# Recognizing a helical surface on a putative viral structural protein

A patch of nonpolar side chains bordered by charges poses a double problem for a binder, which must cover the patch closely while offering the charged groups an acceptable substitute for water. The target here, a putative structural protein from a viral metagenome, presents such a site, and the binder is a helical miniprotein of 65 residues. All structures and effects come from computation, with binding judged from modelled interfaces rather than by experiment.

Target sequence, possibly one domain of the protein: MKKAMEKLIQTLKQDEGYRDKIYKDTEGNLTCGWGHKLAEGGPVPEAAAEAFFKMDIAYVVSSMLRIPREYKSKLNEARARVIACMVYNMGYRRAWSFKKMWAAIYLSDWKLAKAEMFASKWAFQIGDGPGGKDDRVERLAEIMLTGVWPKEENQ

Starting binder: MSLETFLTLISTRLVATAGDDVSFSEILDFAEEALENYRDASDEEDDKIDIVEETAEDFRRRRRQ

Computed backbone of the complex, before any changes:
Amino acid sequence: MKKAMEKLIQTLKQDEGYRDKIYKDTEGNLTCGWGHKLAEGGPVPEAAAEAFFKMDIAYVVSSMLRIPREYKSKLNEARARVIACMVYNMGYRRAWSFKKMWAAIYLSDWKLAKAEMFASKWAFQIGDGPGGKDDRVERLAEIMLTGVWPKEENQ
Amino acid sequence: MSLETFLTLISTRLVATAGDDVSFSEILDFAEEALENYRDASDEEDDKIDIVEETAEDFRRRRRQ
Repeated sequence: MKKAMEKLIQTLKQDEGYRDKIYKDTEGNLTCGWGHKLAEGGPVPEAAAEAFFKMDIAYVVSSMLRIPREYKSKLNEARARVIACMVYNMGYRRAWSFKKMWAAIYLSDWKLAKAEMFASKWAFQIGDGPGGKDDRVERLAEIMLTGVWPKEENQ
Repeated sequence: MSLETFLTLISTRLVATAGDDVSFSEILDFAEEALENYRDASDEEDDKIDIVEETAEDFRRRRRQ
């Protein structure tokens, strides 16, 4: 019984082939892996969501390593978490393009750093659905100002 | 090994090794140490790979304590 199932699994994987990138099949369906079809509204198992999330976190870690030391040395842990959240949301290049914010960080001018986060296109473009609007930018900008993450009083 | 490849490898390896109780700052601390060692190391490909493996092993070891 176990060996019959293993043979079926092997046959299916061989017939479908493995793709590590999303592609369109001959019917136009977005597809990945061993012929797994991706449909709008389709289910995403938690294990798959966790795999994607870990990949995204690794991207954030690698991005933080790219920030020049003279800038990130000004950040305490709380402020570094703010930058990490920005990178997660918008990517490294866009987060690094906040040149006035980074200049304020370099000067340890936290009032100005907060203000430059609000003045950005990012603050005005956040509309990811109910409850994801200006509130997120306001929370992160306040942490940039105070250097204190809400659940911990660290600086 | 290029800097971009190294950053991807160390970041992926440390995140994959992390459990639910590991803070983001701990991951960053180990990654920054590895990056400093990368910059100090010779250009030999094996030396760069060794840094990734040694950092991941040190990270695992500290988590088991």

At the start, L7, S11 and V15 of the binder's first helix lie along the target from K54 to R66. In its second helix, F24, I27, L28, A31 and L35 cover a nonpolar patch that includes target V61, M64 and L65, while S25 meets target E77. Binder E4, E32 and E36 form salt bridges with the target's basic rim of R66, R69 and K72.

Every replacement is made in the binder, and each mutant is compared with the baseline, the best design so far.

## T8E/A31G

Binder T8 has no steady contact with the target, and A31 packs against target L65. Predicted binding is stronger, and the mutant becomes the baseline. E8 makes no steady contact either, and G31 only grazes L65, so the contacts do not explain the gain. In this baseline, binder E4 and E36 no longer hold steady salt bridges.

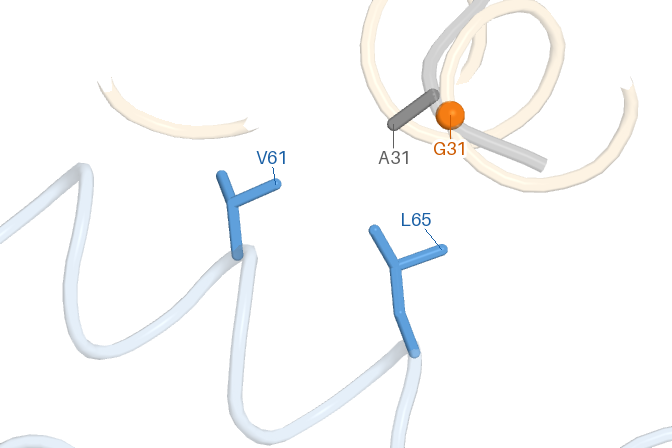
A31G beside target V61 and L65, with the old side chain gray, the new one orange and target residues blue. Each close-up shows one of several predicted models, with close polar atoms joined by dashes; the description keeps to bonds found in a majority of the models.

## I10V/V15P

Binder I10 brushes target L65, while V15 rests on target K54, I57 and A58. The pair is predicted to impair binding severely, and no reliable bound arrangement emerges. Proline lacks the amide hydrogen that a helix needs and may distort the first helix, although the shortening at position 10 could contribute.

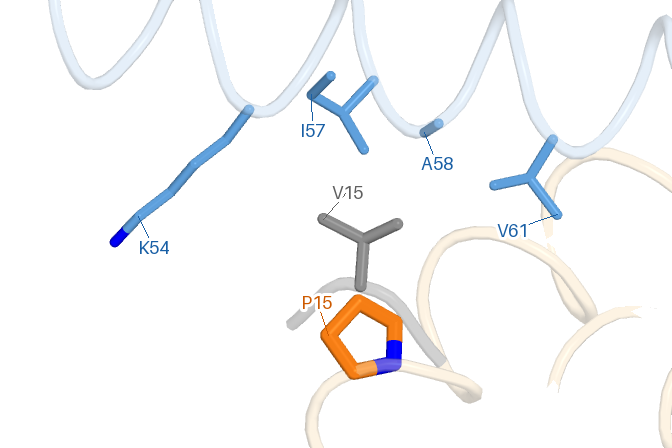
V15P with target K54, I57, A58 and V61.

## E4R/D58E

Neither binder E4, in the first helix, nor binder D58, in the third, touches the target steadily. Predicted binding is much weaker, and the model cannot place the mutant with confidence. D58E conserves charge, whereas E4R reverses it near target R66. Repulsion is plausible, but the replacements are not separated.

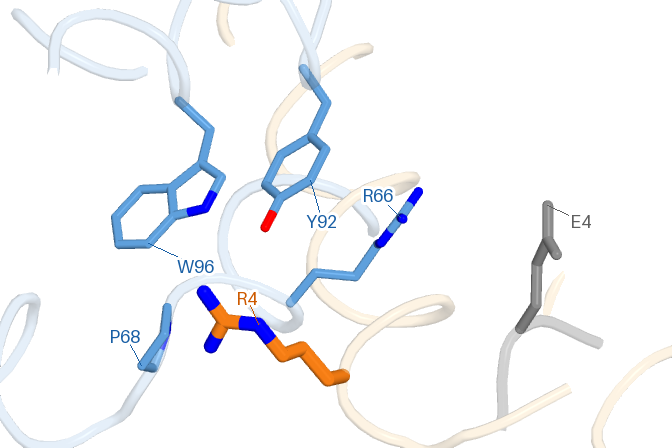
E4R, overlaid on the baseline pose, with target R66, P68, Y92 and W96.

## S11Y/V15D

Binder S11 sits against target A58, V61 and S62 and hydrogen-bonds to the S62 backbone, and V15 covers the neighboring K54, I57 and A58. The mutant is predicted to bind far worse and has no dependable pose. Tyrosine may be too large for the space around serine, and aspartate would bring a charge against a largely nonpolar surface. Either could suffice.

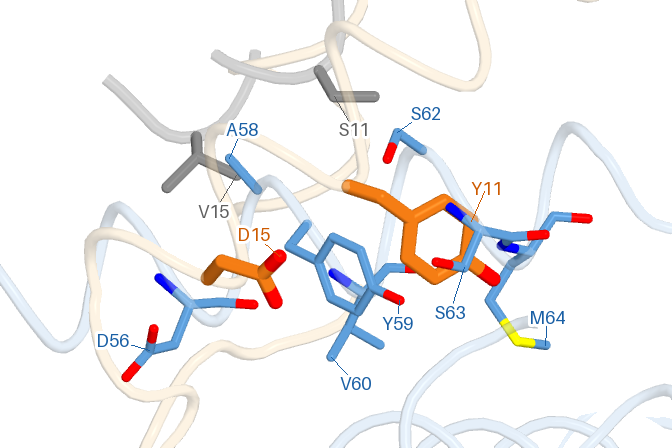
S11Y/V15D, overlaid on the baseline pose, with target residues including A58, V60, S62 and M64.

## S11N/L28M

These replacements affect binder S11, with its hydrogen bond to target S62, and L28, which lies on target M64. Predicted binding is sharply reduced, and the binder's position becomes uncertain. Asparagine can hydrogen-bond but needs more room than serine, and methionine is more flexible than leucine. Conserving polarity alone appears insufficient at one or both positions.

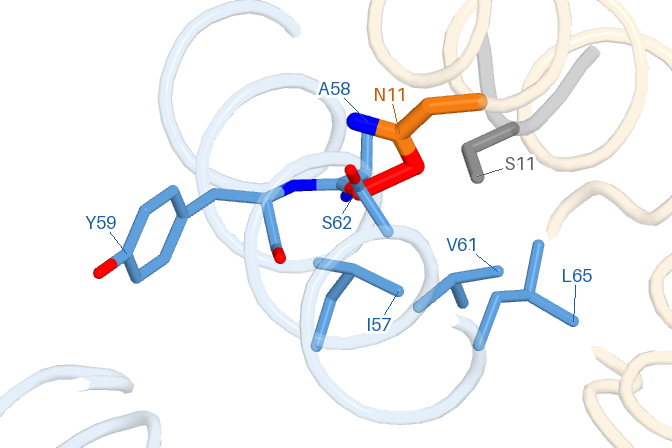
S11N with target residues including A58, V61, S62 and L65.

## L7A/S11L/S25N

Binder L7 packs against target L65 and R66, S11 against A58, V61 and S62, and S25 against E77. Predicted binding is far weaker.

The binder shifts. A7 takes over the target residues that S11 had touched, L11 touches only V61, and N25 hydrogen-bonds to the backbone of target L75. Binder L3 moves onto target S62 and R66, but V15 leaves target I57 and A58, and I27 leaves V61. Reversing the large and small side chains at 7 and 11 may put the helix out of register.

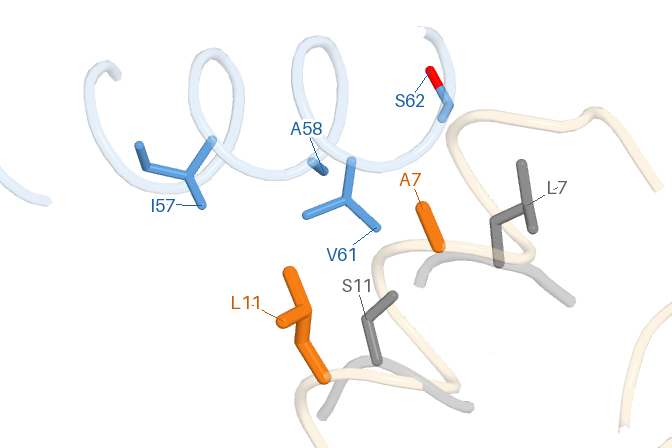
L7A/S11L with target I57, A58, V61 and S62, the old binder overlaid on the new pose.

## L28S/E32W

Binder L28 covers target M64, and E32 lies against target L65 while pairing with K72. Together the replacements are predicted to impair binding greatly. S28 only skims L65 and K72, and W32 packs against R69 with no salt bridge. The new tryptophan contact apparently cannot repay the loss of both nonpolar cover and an ion pair.

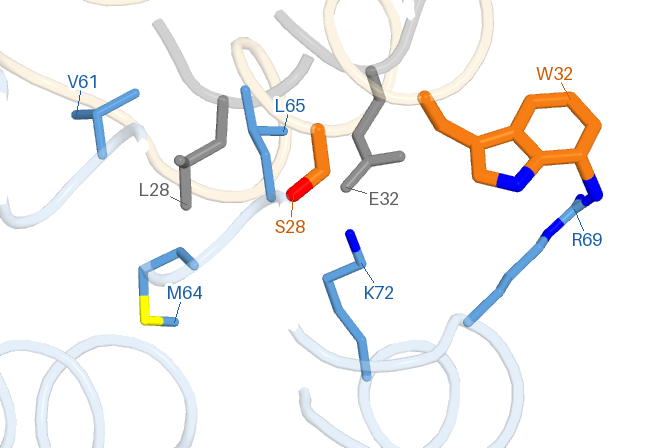
L28S/E32W with target V61, M64, L65, R69 and K72.

## L7I/V15W/G31F

Binder L7 contacts target L65 and R66, V15 contacts K54, I57 and A58, and G31 just reaches L65. Predicted binding drops steeply, with no credible docking. Aromatic rings at 15 and 31 may hold the helices away from the target, and isoleucine alters the branching at 7. The individual contributions are unknown.

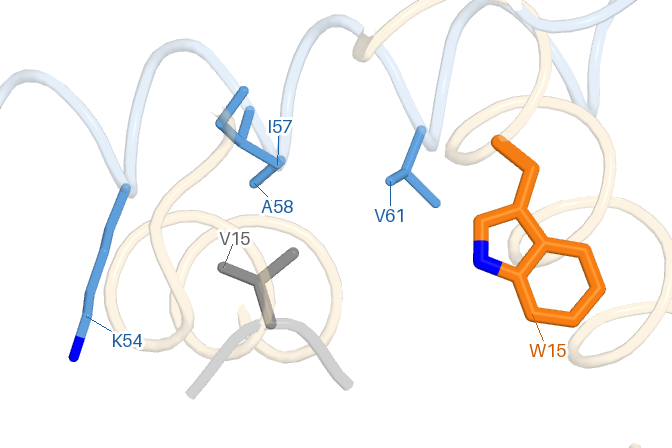
V15W, overlaid on the baseline pose, with target K54, I57, A58 and V61.

## V15P/L35I

Binder V15 spans target K54, I57 and A58, and L35 rests on target L65. This mutant is predicted to bind much worse. I35 keeps the L65 contact, but P15 retains only I57. Proline, shared with I10V/V15P, is therefore the likelier cause, through lost packing or a disturbed helix.

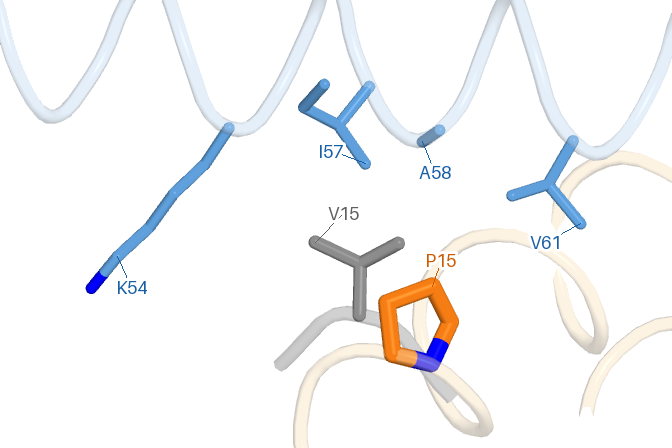
V15P with target K54, I57, A58 and V61.

## S25L/E32D/E36D

Binder S25 touches target E77, E32 contacts L65 and pairs with K72, and E36 has no steady partner. Predicted binding is improved, and all three replacements enter the baseline.

L25 packs against target N76 and E77, and its backbone hydrogen-bonds to E77. D32 keeps the K72 salt bridge and adds packing and a backbone hydrogen bond with R69, which also pairs with D36. Nearby, binder F24 gains contact with target A80 and its own backbone hydrogen bond to E77. Leucine probably buries more surface, and the shorter acids may position their charges better, but the credit belongs to the set.

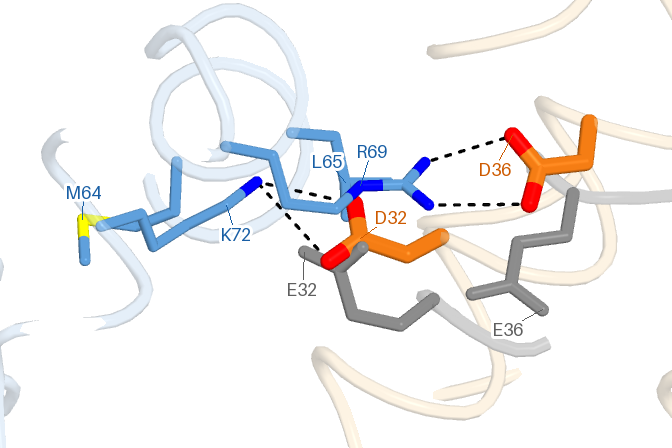
E32D/E36D with target M64, L65, R69 and K72.

## S23P/F24L/R62A

Binder S23, in the loop before the second helix, grazes target E77. F24 packs against target M64, A80 and A84, and binder R62, in the third helix, has no steady contact. The combination is predicted to improve binding and is carried forward as the baseline.

P23 still only grazes E77, and A62 finds no partner. L24 gives up A84 but keeps M64, A80 and the hydrogen bond to E77, while binder L28 gains target L65. The smaller side chain may let the helix settle closer, and proline may stiffen the turn into it, though neither effect is isolated.

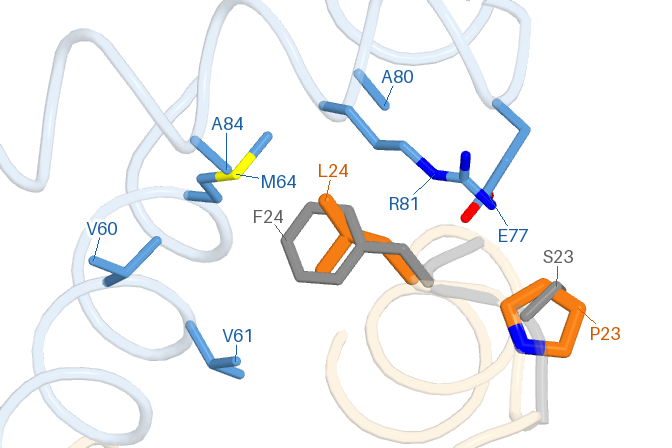
S23P/F24L with target residues including M64, E77, A80 and A84.

## E4L/G19S

Binder E4 now brushes target R66, and G19, in a loop, has no steady contact. Predicted binding is much weaker. Neither new side chain engages the target, yet the pose shifts, bringing binder L24 onto target R81 and binder R39 near the like charge of target R69. The cause may be indirect, such as lost long-range attraction at 4 or lost loop flexibility at 19.

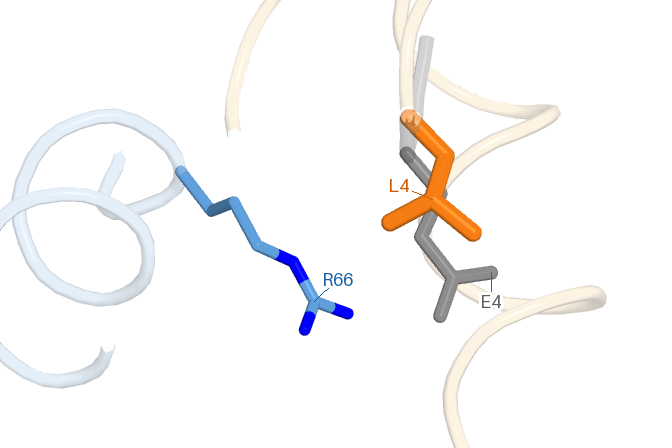
E4L beside target R66.

## S11N/L24F/G31L

Binder S11 hydrogen-bonds to target S62, L24 covers M64 and A80, and G31 lightly touches L65. The mutant is predicted to bind far worse, without a well-defined complex. Earlier baselines docked with F24, so crowding at 11 or 31 is the more natural suspect, and S11N also occurs in another mutant that could not be placed.

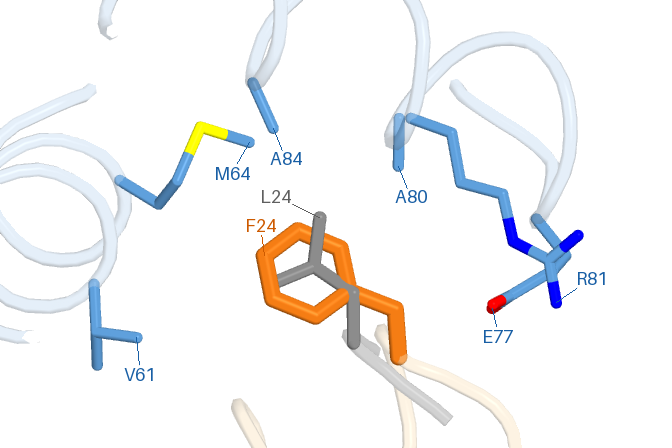
L24F with target residues including M64, E77, A80 and A84.

## E4R/T12I/L24F

Binder E4 and T12 make glancing contacts with target R66 and A58, respectively, and L24 packs against M64 and A80. Predicted binding is greatly reduced. R4 has no steady partner, I12 stays marginal, and F24 regains target A84. The pose shifts, however, so that binder I27 leaves target V61 and binder R39 approaches target R69. The charge reversal, the larger ring or both may be responsible.

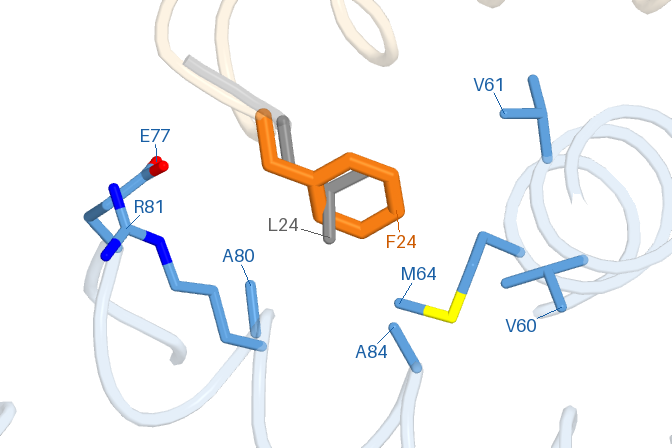
L24F with target residues including V61, M64, A80 and A84.

## T12I/R63L

Binder T12 skims target A58, and R63, in the third helix, has no steady contact. Predicted binding is essentially unchanged, and the baseline stays. I12 still only skims A58, and L63 makes no steady contact, so the added hydrocarbon presumably buries little. This tolerance suggests that T12I was not the main liability in E4R/T12I/L24F.

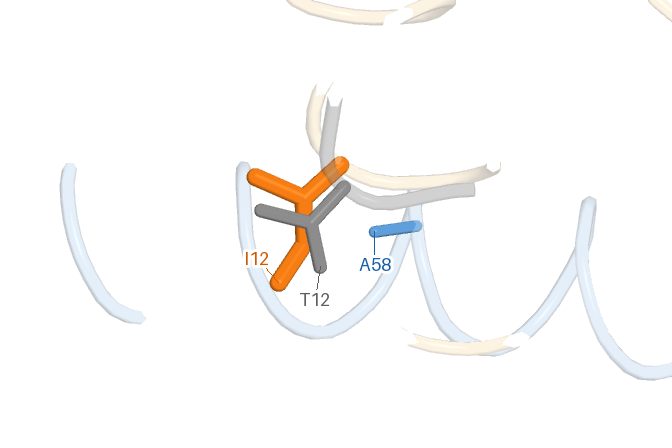
T12I beside target A58.

## I10V/L24V/L28A

Binder I10 grazes target L65, L24 covers M64 and A80, and L28 covers M64 and L65. The replacements are predicted to impair binding heavily, and no trustworthy pose results. All three remove nonpolar volume, probably leaving a gap over target M64 and perhaps loosening the binder's own core.

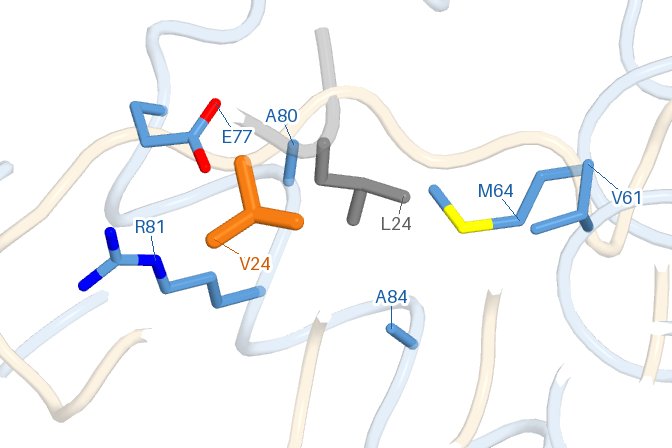
L24V, overlaid on the baseline pose, with target residues including V61, M64 and A80.

## E4M/L7F/D36W

Binder E4 lies at the edge of target R66, L7 packs against L65 and R66, and D36 pairs with R69. Predicted binding is far weaker. F7 preserves the leucine's contacts, but M4 and W36 have no steady partners, and binder D32 loses its salt bridge and hydrogen bond with R69. Removing acids from beside the basic rim is the likeliest explanation.

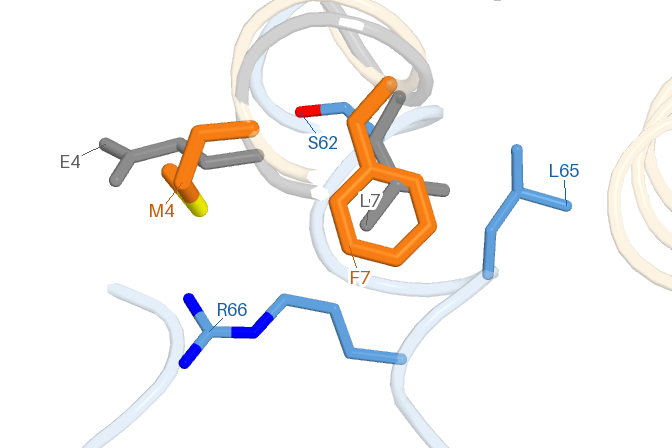
E4M/L7F with target S62, L65 and R66.

## What the target wants from a binder

The best design combines T8E/A31G, S25L/E32D/E36D and S23P/F24L/R62A. It is predicted to bind far better than the starting binder, and its interface is modelled with confidence.

Final binder: MSLETFLELISTRLVATAGDDVPLLEILDFGDEALDNYRDASDEEDDKIDIVEETAEDFRRARRQ

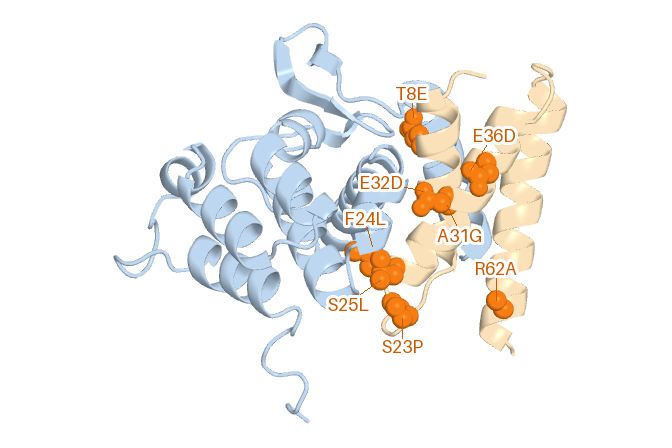
The final complex, with the target pale blue, the binder pale orange and side chains that differ from the start as orange spheres.

Because the replacements were tested in groups, preferences at single positions remain inferences. Along the binder's first helix, the predictions favor leucine at 7 against target L65 and R66, a small hydrogen-bonding serine at 11 against S62, and a compact valine at 15 against I57, A58 and V61.

On the second helix, they favor aliphatic side chains of moderate size. Binder L24, I27 and L28 cover target V61, M64, L65 and A80, L25 extends the contact to N76, and the backbone at 24 and 25 hydrogen-bonds to target E77. Short acids at 32 and 36 complement target R69 and K72.

The predictions argue against enlarging binder positions 11 or 31, placing proline, charge or a large ring at 15, trimming the leucines at 7, 24 and 28, and removing the acids at 32 and 36. Binder E4 also seems worth keeping despite its slight contact, since every mutant that replaces it is predicted to bind far worse.